# Fitting an antibody to a cold-shock domain

How does an antibody grip a surface where exposed aromatic rings lie among charged side chains and polar loops? It has to cover the rings while giving the polar groups partners in place of water. Our target, a CSD domain-containing protein, poses this problem to an antibody Fv.

Target sequence: MATGVVKWWNSEKGYGFIQVDDGSPDIFVHFSGLQTGQNGLEENQKVEFVVSQGTRGAQAVEVRALD

Starting Fv: VH: EVQLVQSGAEVKKPGESLKISCKGSGYTYTYFNIGWVRQMPGKGLEWMGLIFQYDGGTEYSPSFQGQVTISADKSITTAYLQWSSLKASDTAMYYCARIELTEEELKISWGQGTLVTVSS VL: DIVMTQTPLSSPVTLGQPASISCRSSQSLRESENVYYLSWLQQRPGQPPRLLIYYASDRKSGVPDRFSGSGAGTDFTLKISRVEAEDVGVYYCMQDFELNWTFGGGTKVEIK

HC and LC mark the binder's heavy and light chains, each numbered sequentially, and residues without a chain label belong to the target. All structures and binding outcomes here are computed, and none has been measured.

## HC F52H and HC E103P

Is HC F52H with HC E103P worth pursuing for binding?

Prediction: No, it binds worse than the start.

In CDR-H3, proline still touches W8 and F17 but gives up glutamate's salt bridge to K7 and hydrogen bond to W8. Histidine adds a hydrogen bond to Q53. Either swap could contribute to the loss.

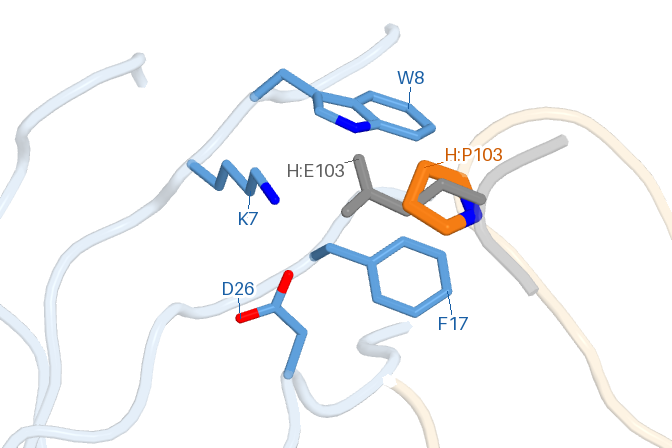
HC E103P beside target K7, W8 and F17, with the old side chain gray, the new one orange and target residues blue. The close-ups each come from a single predicted structure, whose polar contacts are dashed; the description keeps to bonds found in a majority of the models.

## HC Y31R and HC Y54R

What happens to binding with HC Y31R and HC Y54R?

Prediction: It likely drops sharply.

HC Y31 lies against P25, I27 and A58, and HC Y54 against V51, Q53 and A58. This mostly nonpolar patch probably suits charges poorly, although the arginines cannot be placed reliably.

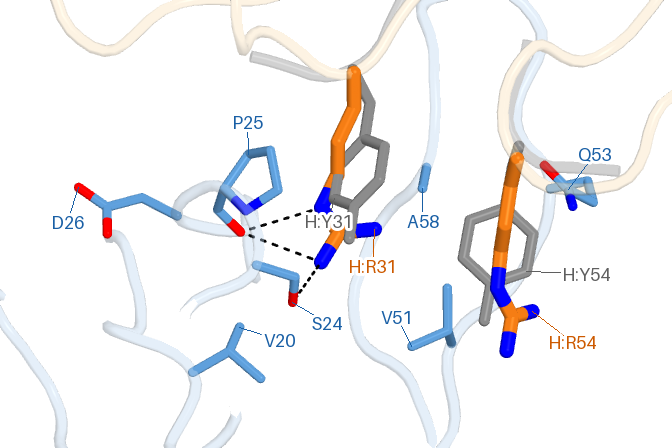
HC Y31R and HC Y54R with target P25, V51, Q53 and A58.

## LC W101Y

Rank LC W101Y against the running best: which binds more strongly?

Prediction: The variant appears stronger and becomes the running best.

In CDR-L3, tryptophan only grazes T55. Tyrosine rests against it and hydrogen-bonds to its backbone, plausibly explaining the gain. Elsewhere, HC Y31 gains contacts with S24, V51 and the A58 backbone, while CDR-H2 loses some with Q53 and A58.

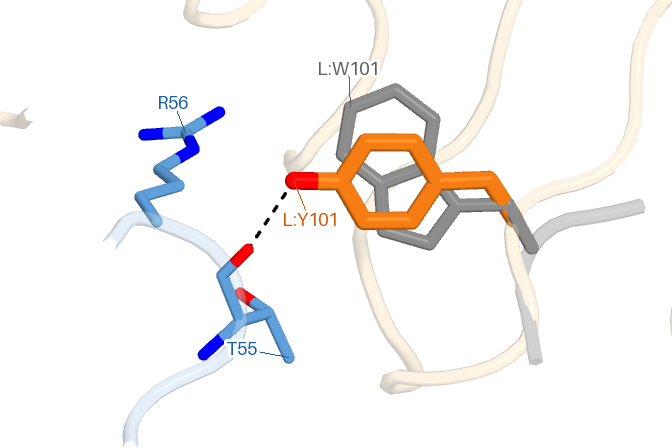
LC W101Y with target T55 and R56.

## HC E103I and LC E98Q

Is complex formation favoured or disfavoured by HC E103I with LC E98Q?

Prediction: Neither; it is about the same, so the running best stays.

Isoleucine keeps the contact with K7, W8 and F17 without glutamate's polar bonds. Removing a negative charge near D26 may offset that loss. LC position 98 only skims T55 before and after.

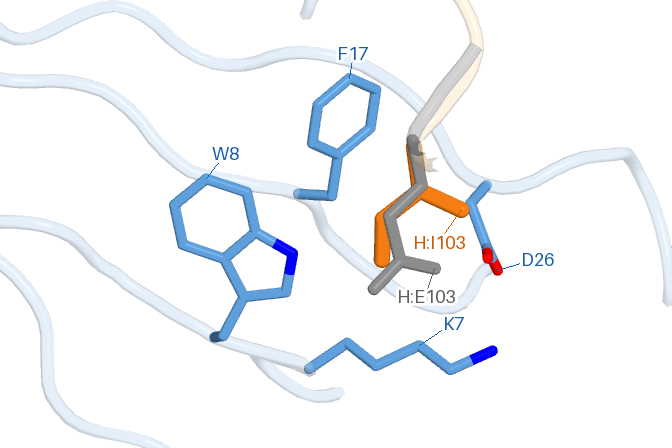
HC E103I with target K7, W8, F17 and D26.

## HC I99S and HC E103M

Is HC I99S with HC E103M worth pursuing?

Prediction: No, it binds far worse.

The small serine hardly reaches R56, where isoleucine sits snugly, and LC Y37 also loses touch with that arginine. Methionine covers K7, W8 and F17 but forms no polar bonds there. We cannot divide the cost between the swaps.

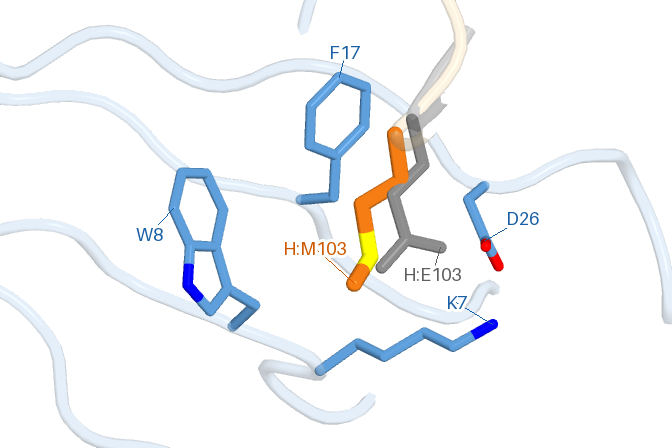
HC E103M with target K7, W8 and F17.

## HC E103L

What happens to binding with HC E103L alone?

Prediction: It likely falls a long way.

Leucine meets the same neighbours as glutamate without bonding to K7 or W8, and HC Y31 loses its added contacts. Yet the isoleucine variant lacks those bonds too and holds level, so side-chain shape, or its accompanying swap, may matter.

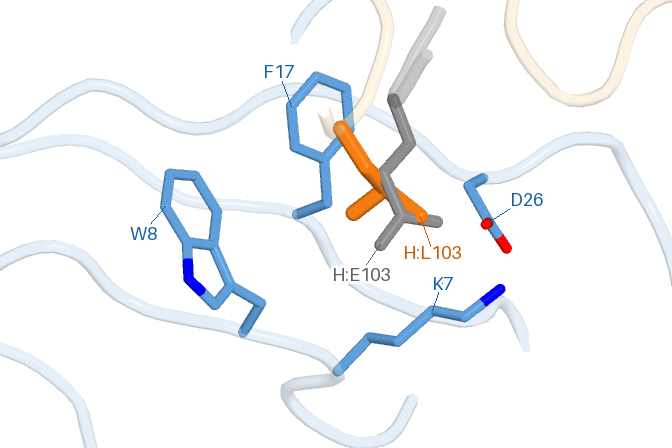
HC E103L with target K7, W8 and F17.

## LC Y55E and LC Y101D

Rank LC Y55E with LC Y101D against the running best: which is stronger?

Prediction: The running best binds more strongly.

Glutamate trades tyrosine's packing and hydrogen bond with R56 for a salt bridge, while aspartate lets go of T55. Apparently, a new charge pair does not repay the loss of both tyrosines.

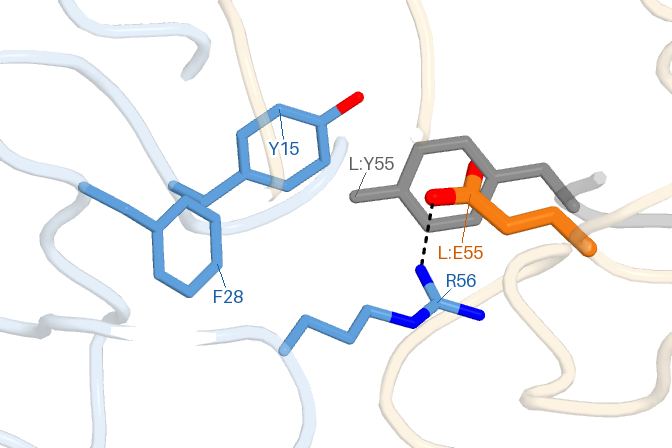
LC Y55E with target Y15, F28 and R56.

## HC L106Y and LC Y55W

Do HC L106Y and LC Y55W favour or disfavour the complex?

Prediction: They disfavour it.

HC position 106 stays against R56, but the new tryptophan lies on Y15, giving up tyrosine's hold on R56. That may be the cost, although contacts also shift around HC Y31 and neither swap is isolated.

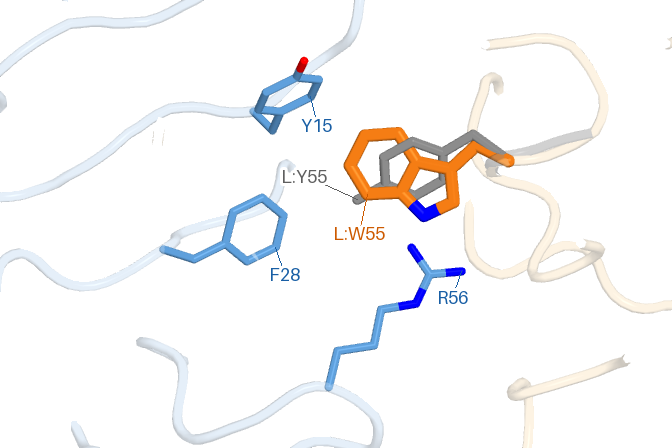
LC Y55W with target Y15, F28 and R56, the old binder laid onto the new pose.

## HC I99W and HC L101Q

Is HC I99W with HC L101Q worth pursuing?

Prediction: No, binding is much weaker.

Tryptophan still meets R56. Glutamine keeps F28 and hydrogen-bonds to R56, but leucine's packing and backbone-to-backbone bond with that arginine disappear. Extra bulk and polarity together may disturb the fit of CDR-H3.

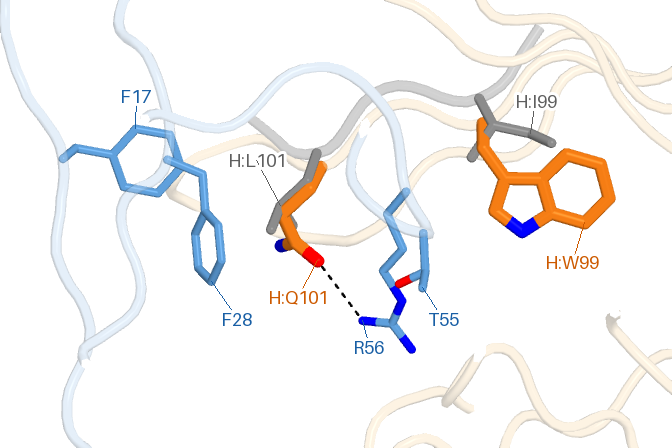
HC I99W and HC L101Q with target F17, F28 and R56.

## LC E31L and LC Y37L

What happens to binding with LC E31L and LC Y37L?

Prediction: It likely goes up, and both swaps are carried forward.

In CDR-L1, LC L31 stays against H30, now hydrogen-bonding through its backbone, and LC L37 keeps the contact with R56. LC S32 gains a hydrogen bond to H30, and HC L101 reaches F17. The pair may help neighbouring residues settle.

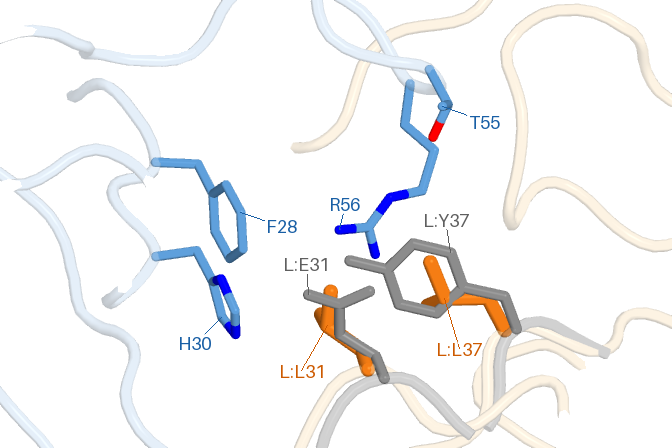
LC E31L and LC Y37L with target H30 and R56.

## LC L99T

Which binds more strongly, LC L99T or the running best?

Prediction: Neither; they look equivalent, and leucine stays.

Threonine retains T55 but no longer reaches Q53, while CDR-H1 gains some contacts and loses others. Leucine's extra reach seems dispensable.

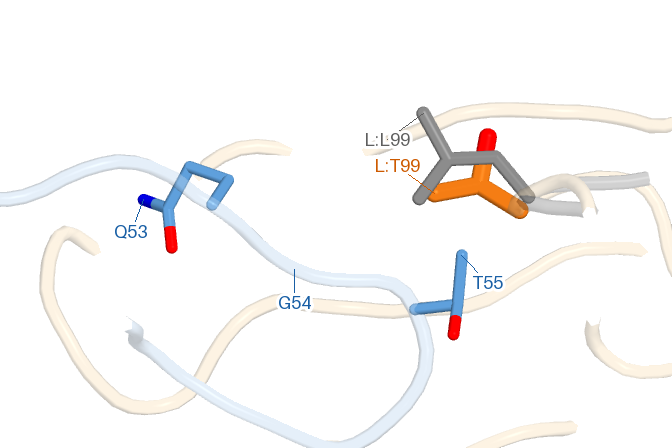
LC L99T with target Q53, G54 and T55.

## HC Y29N and HC F52H

Is complex formation favoured or disfavoured by HC Y29N with HC F52H?

Prediction: Neither; it hardly changes, and the pair is not kept.

Asparagine touches P25 as tyrosine does. Histidine stays on Q53 and adds a hydrogen bond, but loses phenylalanine's contacts with S52 and A58. Gains and losses may be cancelling.

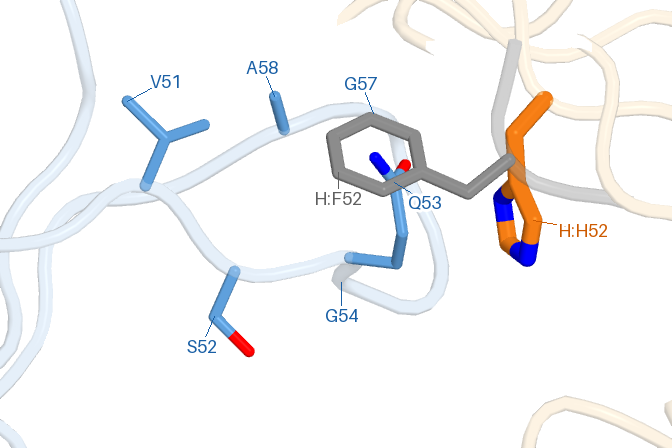
HC F52H with target S52, Q53 and A58.

## HC Y29N

Is HC Y29N worth pursuing on its own?

Prediction: Yes, it binds better and becomes the running best.

Both residues rest on P25, so the contacts do not explain the gain. Comparison with the previous variant does suggest that HC F52H cancels this benefit.

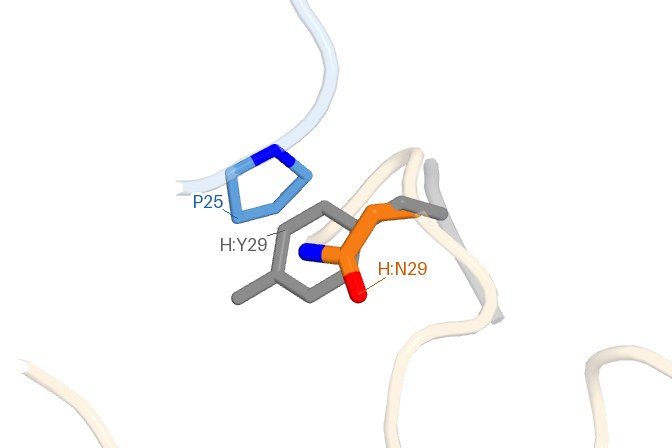
HC Y29N with target P25.

## LC S32Y

What happens to binding with LC S32Y?

Prediction: It likely goes down.

Serine hydrogen-bonds to H30 and the K13 backbone. Tyrosine spreads over K13, G14 and F31 but makes neither bond, probably because its hydroxyl sits too far out.

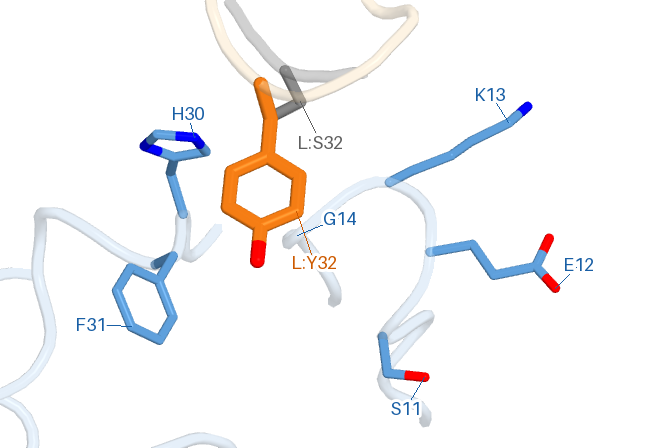
LC S32Y with target K13, G14, H30 and F31.

## HC F32P

Rank HC F32P against the running best: which is stronger?

Prediction: The running best, by a wide margin.

Phenylalanine only brushes G57 and A58, and proline only G57. Next door, however, HC Y31 loses S24, I27 and V51. Removing the ring or constraining the backbone may reshape CDR-H1.

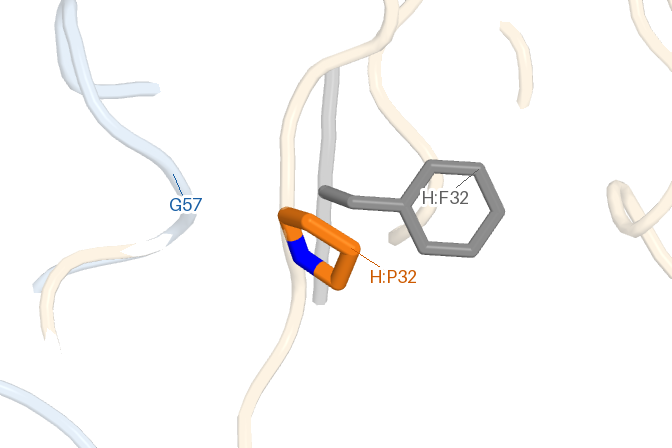
HC F32P with target G57.

## HC L101Q

Is complex formation favoured or disfavoured by HC L101Q alone?

Prediction: Disfavoured.

Glutamine preserves the F28 contact and the backbone bond to R56, and adds a hydrogen bond to that arginine. It loses leucine's packing against F17 and R56, suggesting that nonpolar cover is worth more here.

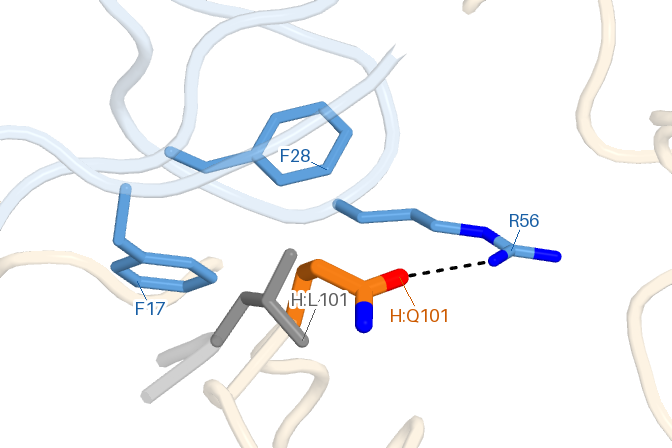
HC L101Q with target F17, F28 and R56.

## HC E103R

Is HC E103R worth pursuing?

Prediction: No, it binds far worse.

Arginine touches only W8, losing the hydrogen bond there, the F17 contact and the K7 salt bridge. Its positive charge may be repelled by K7, and it finds no partner in D26.

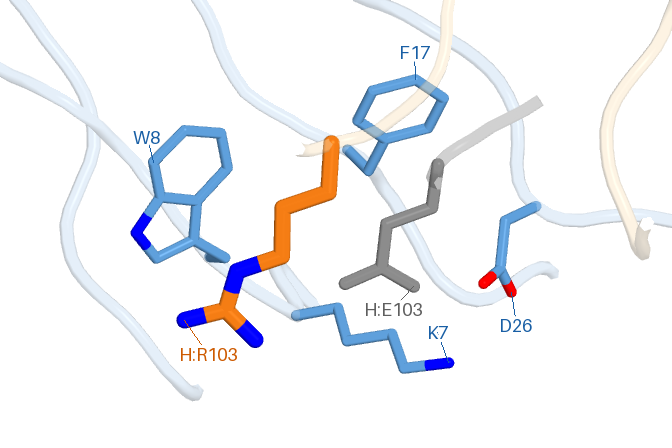
HC E103R with target K7, W8, F17 and D26.

## What this target wants from a binder

The overall best carries HC Y29N, LC E31L, LC Y37L and LC W101Y, and is predicted to bind far better than the start, with a confidently modelled interface.

Final Fv: VH: EVQLVQSGAEVKKPGESLKISCKGSGYTNTYFNIGWVRQMPGKGLEWMGLIFQYDGGTEYSPSFQGQVTISADKSITTAYLQWSSLKASDTAMYYCARIELTEEELKISWGQGTLVTVSS VL: DIVMTQTPLSSPVTLGQPASISCRSSQSLRLSENVYLLSWLQQRPGQPPRLLIYYASDRKSGVPDRFSGSGAGTDFTLKISRVEAEDVGVYYCMQDFELNYTFGGGTKVEIK

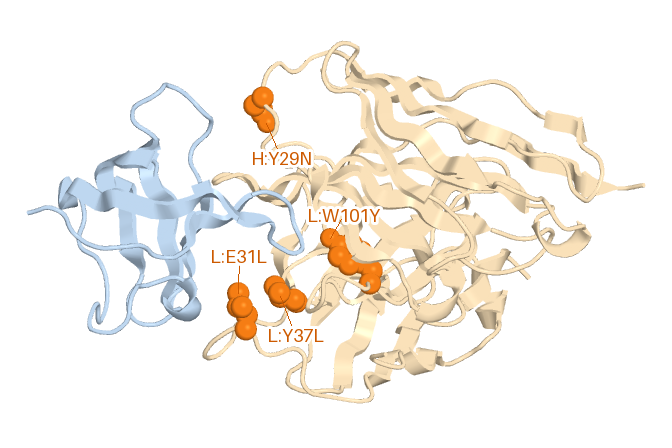
The whole final complex, target pale blue and binder pale orange, with side chains that differ from the start as orange spheres.

The predictions favour surrounding the target's T55 and R56 loop. HC I99, HC L101, HC L106 and LC L37 supply aliphatic packing around R56, while LC Y55 and LC Y101 combine packing with hydrogen bonds to R56 and the T55 backbone, respectively.

Across the strands, they favour leucine at HC 101 over F17 and F28, and aromatic rings at HC 31, 52 and 54 around V51 and A58. Glutamate at HC 103 suits K7 and W8; of its replacements, only isoleucine, in a paired swap, keeps pace. Near H30 they favour leucine at LC 31, tested only alongside LC L37, and a small hydrogen-bonding serine at LC 32. Beside P25, they prefer asparagine to tyrosine at HC 29.

They argue against proline at HC 32, leucine or arginine at HC 103, and paired arginines at HC 31 and 54. They also discourage giving up close packing for an extra polar bond, as HC L101Q does.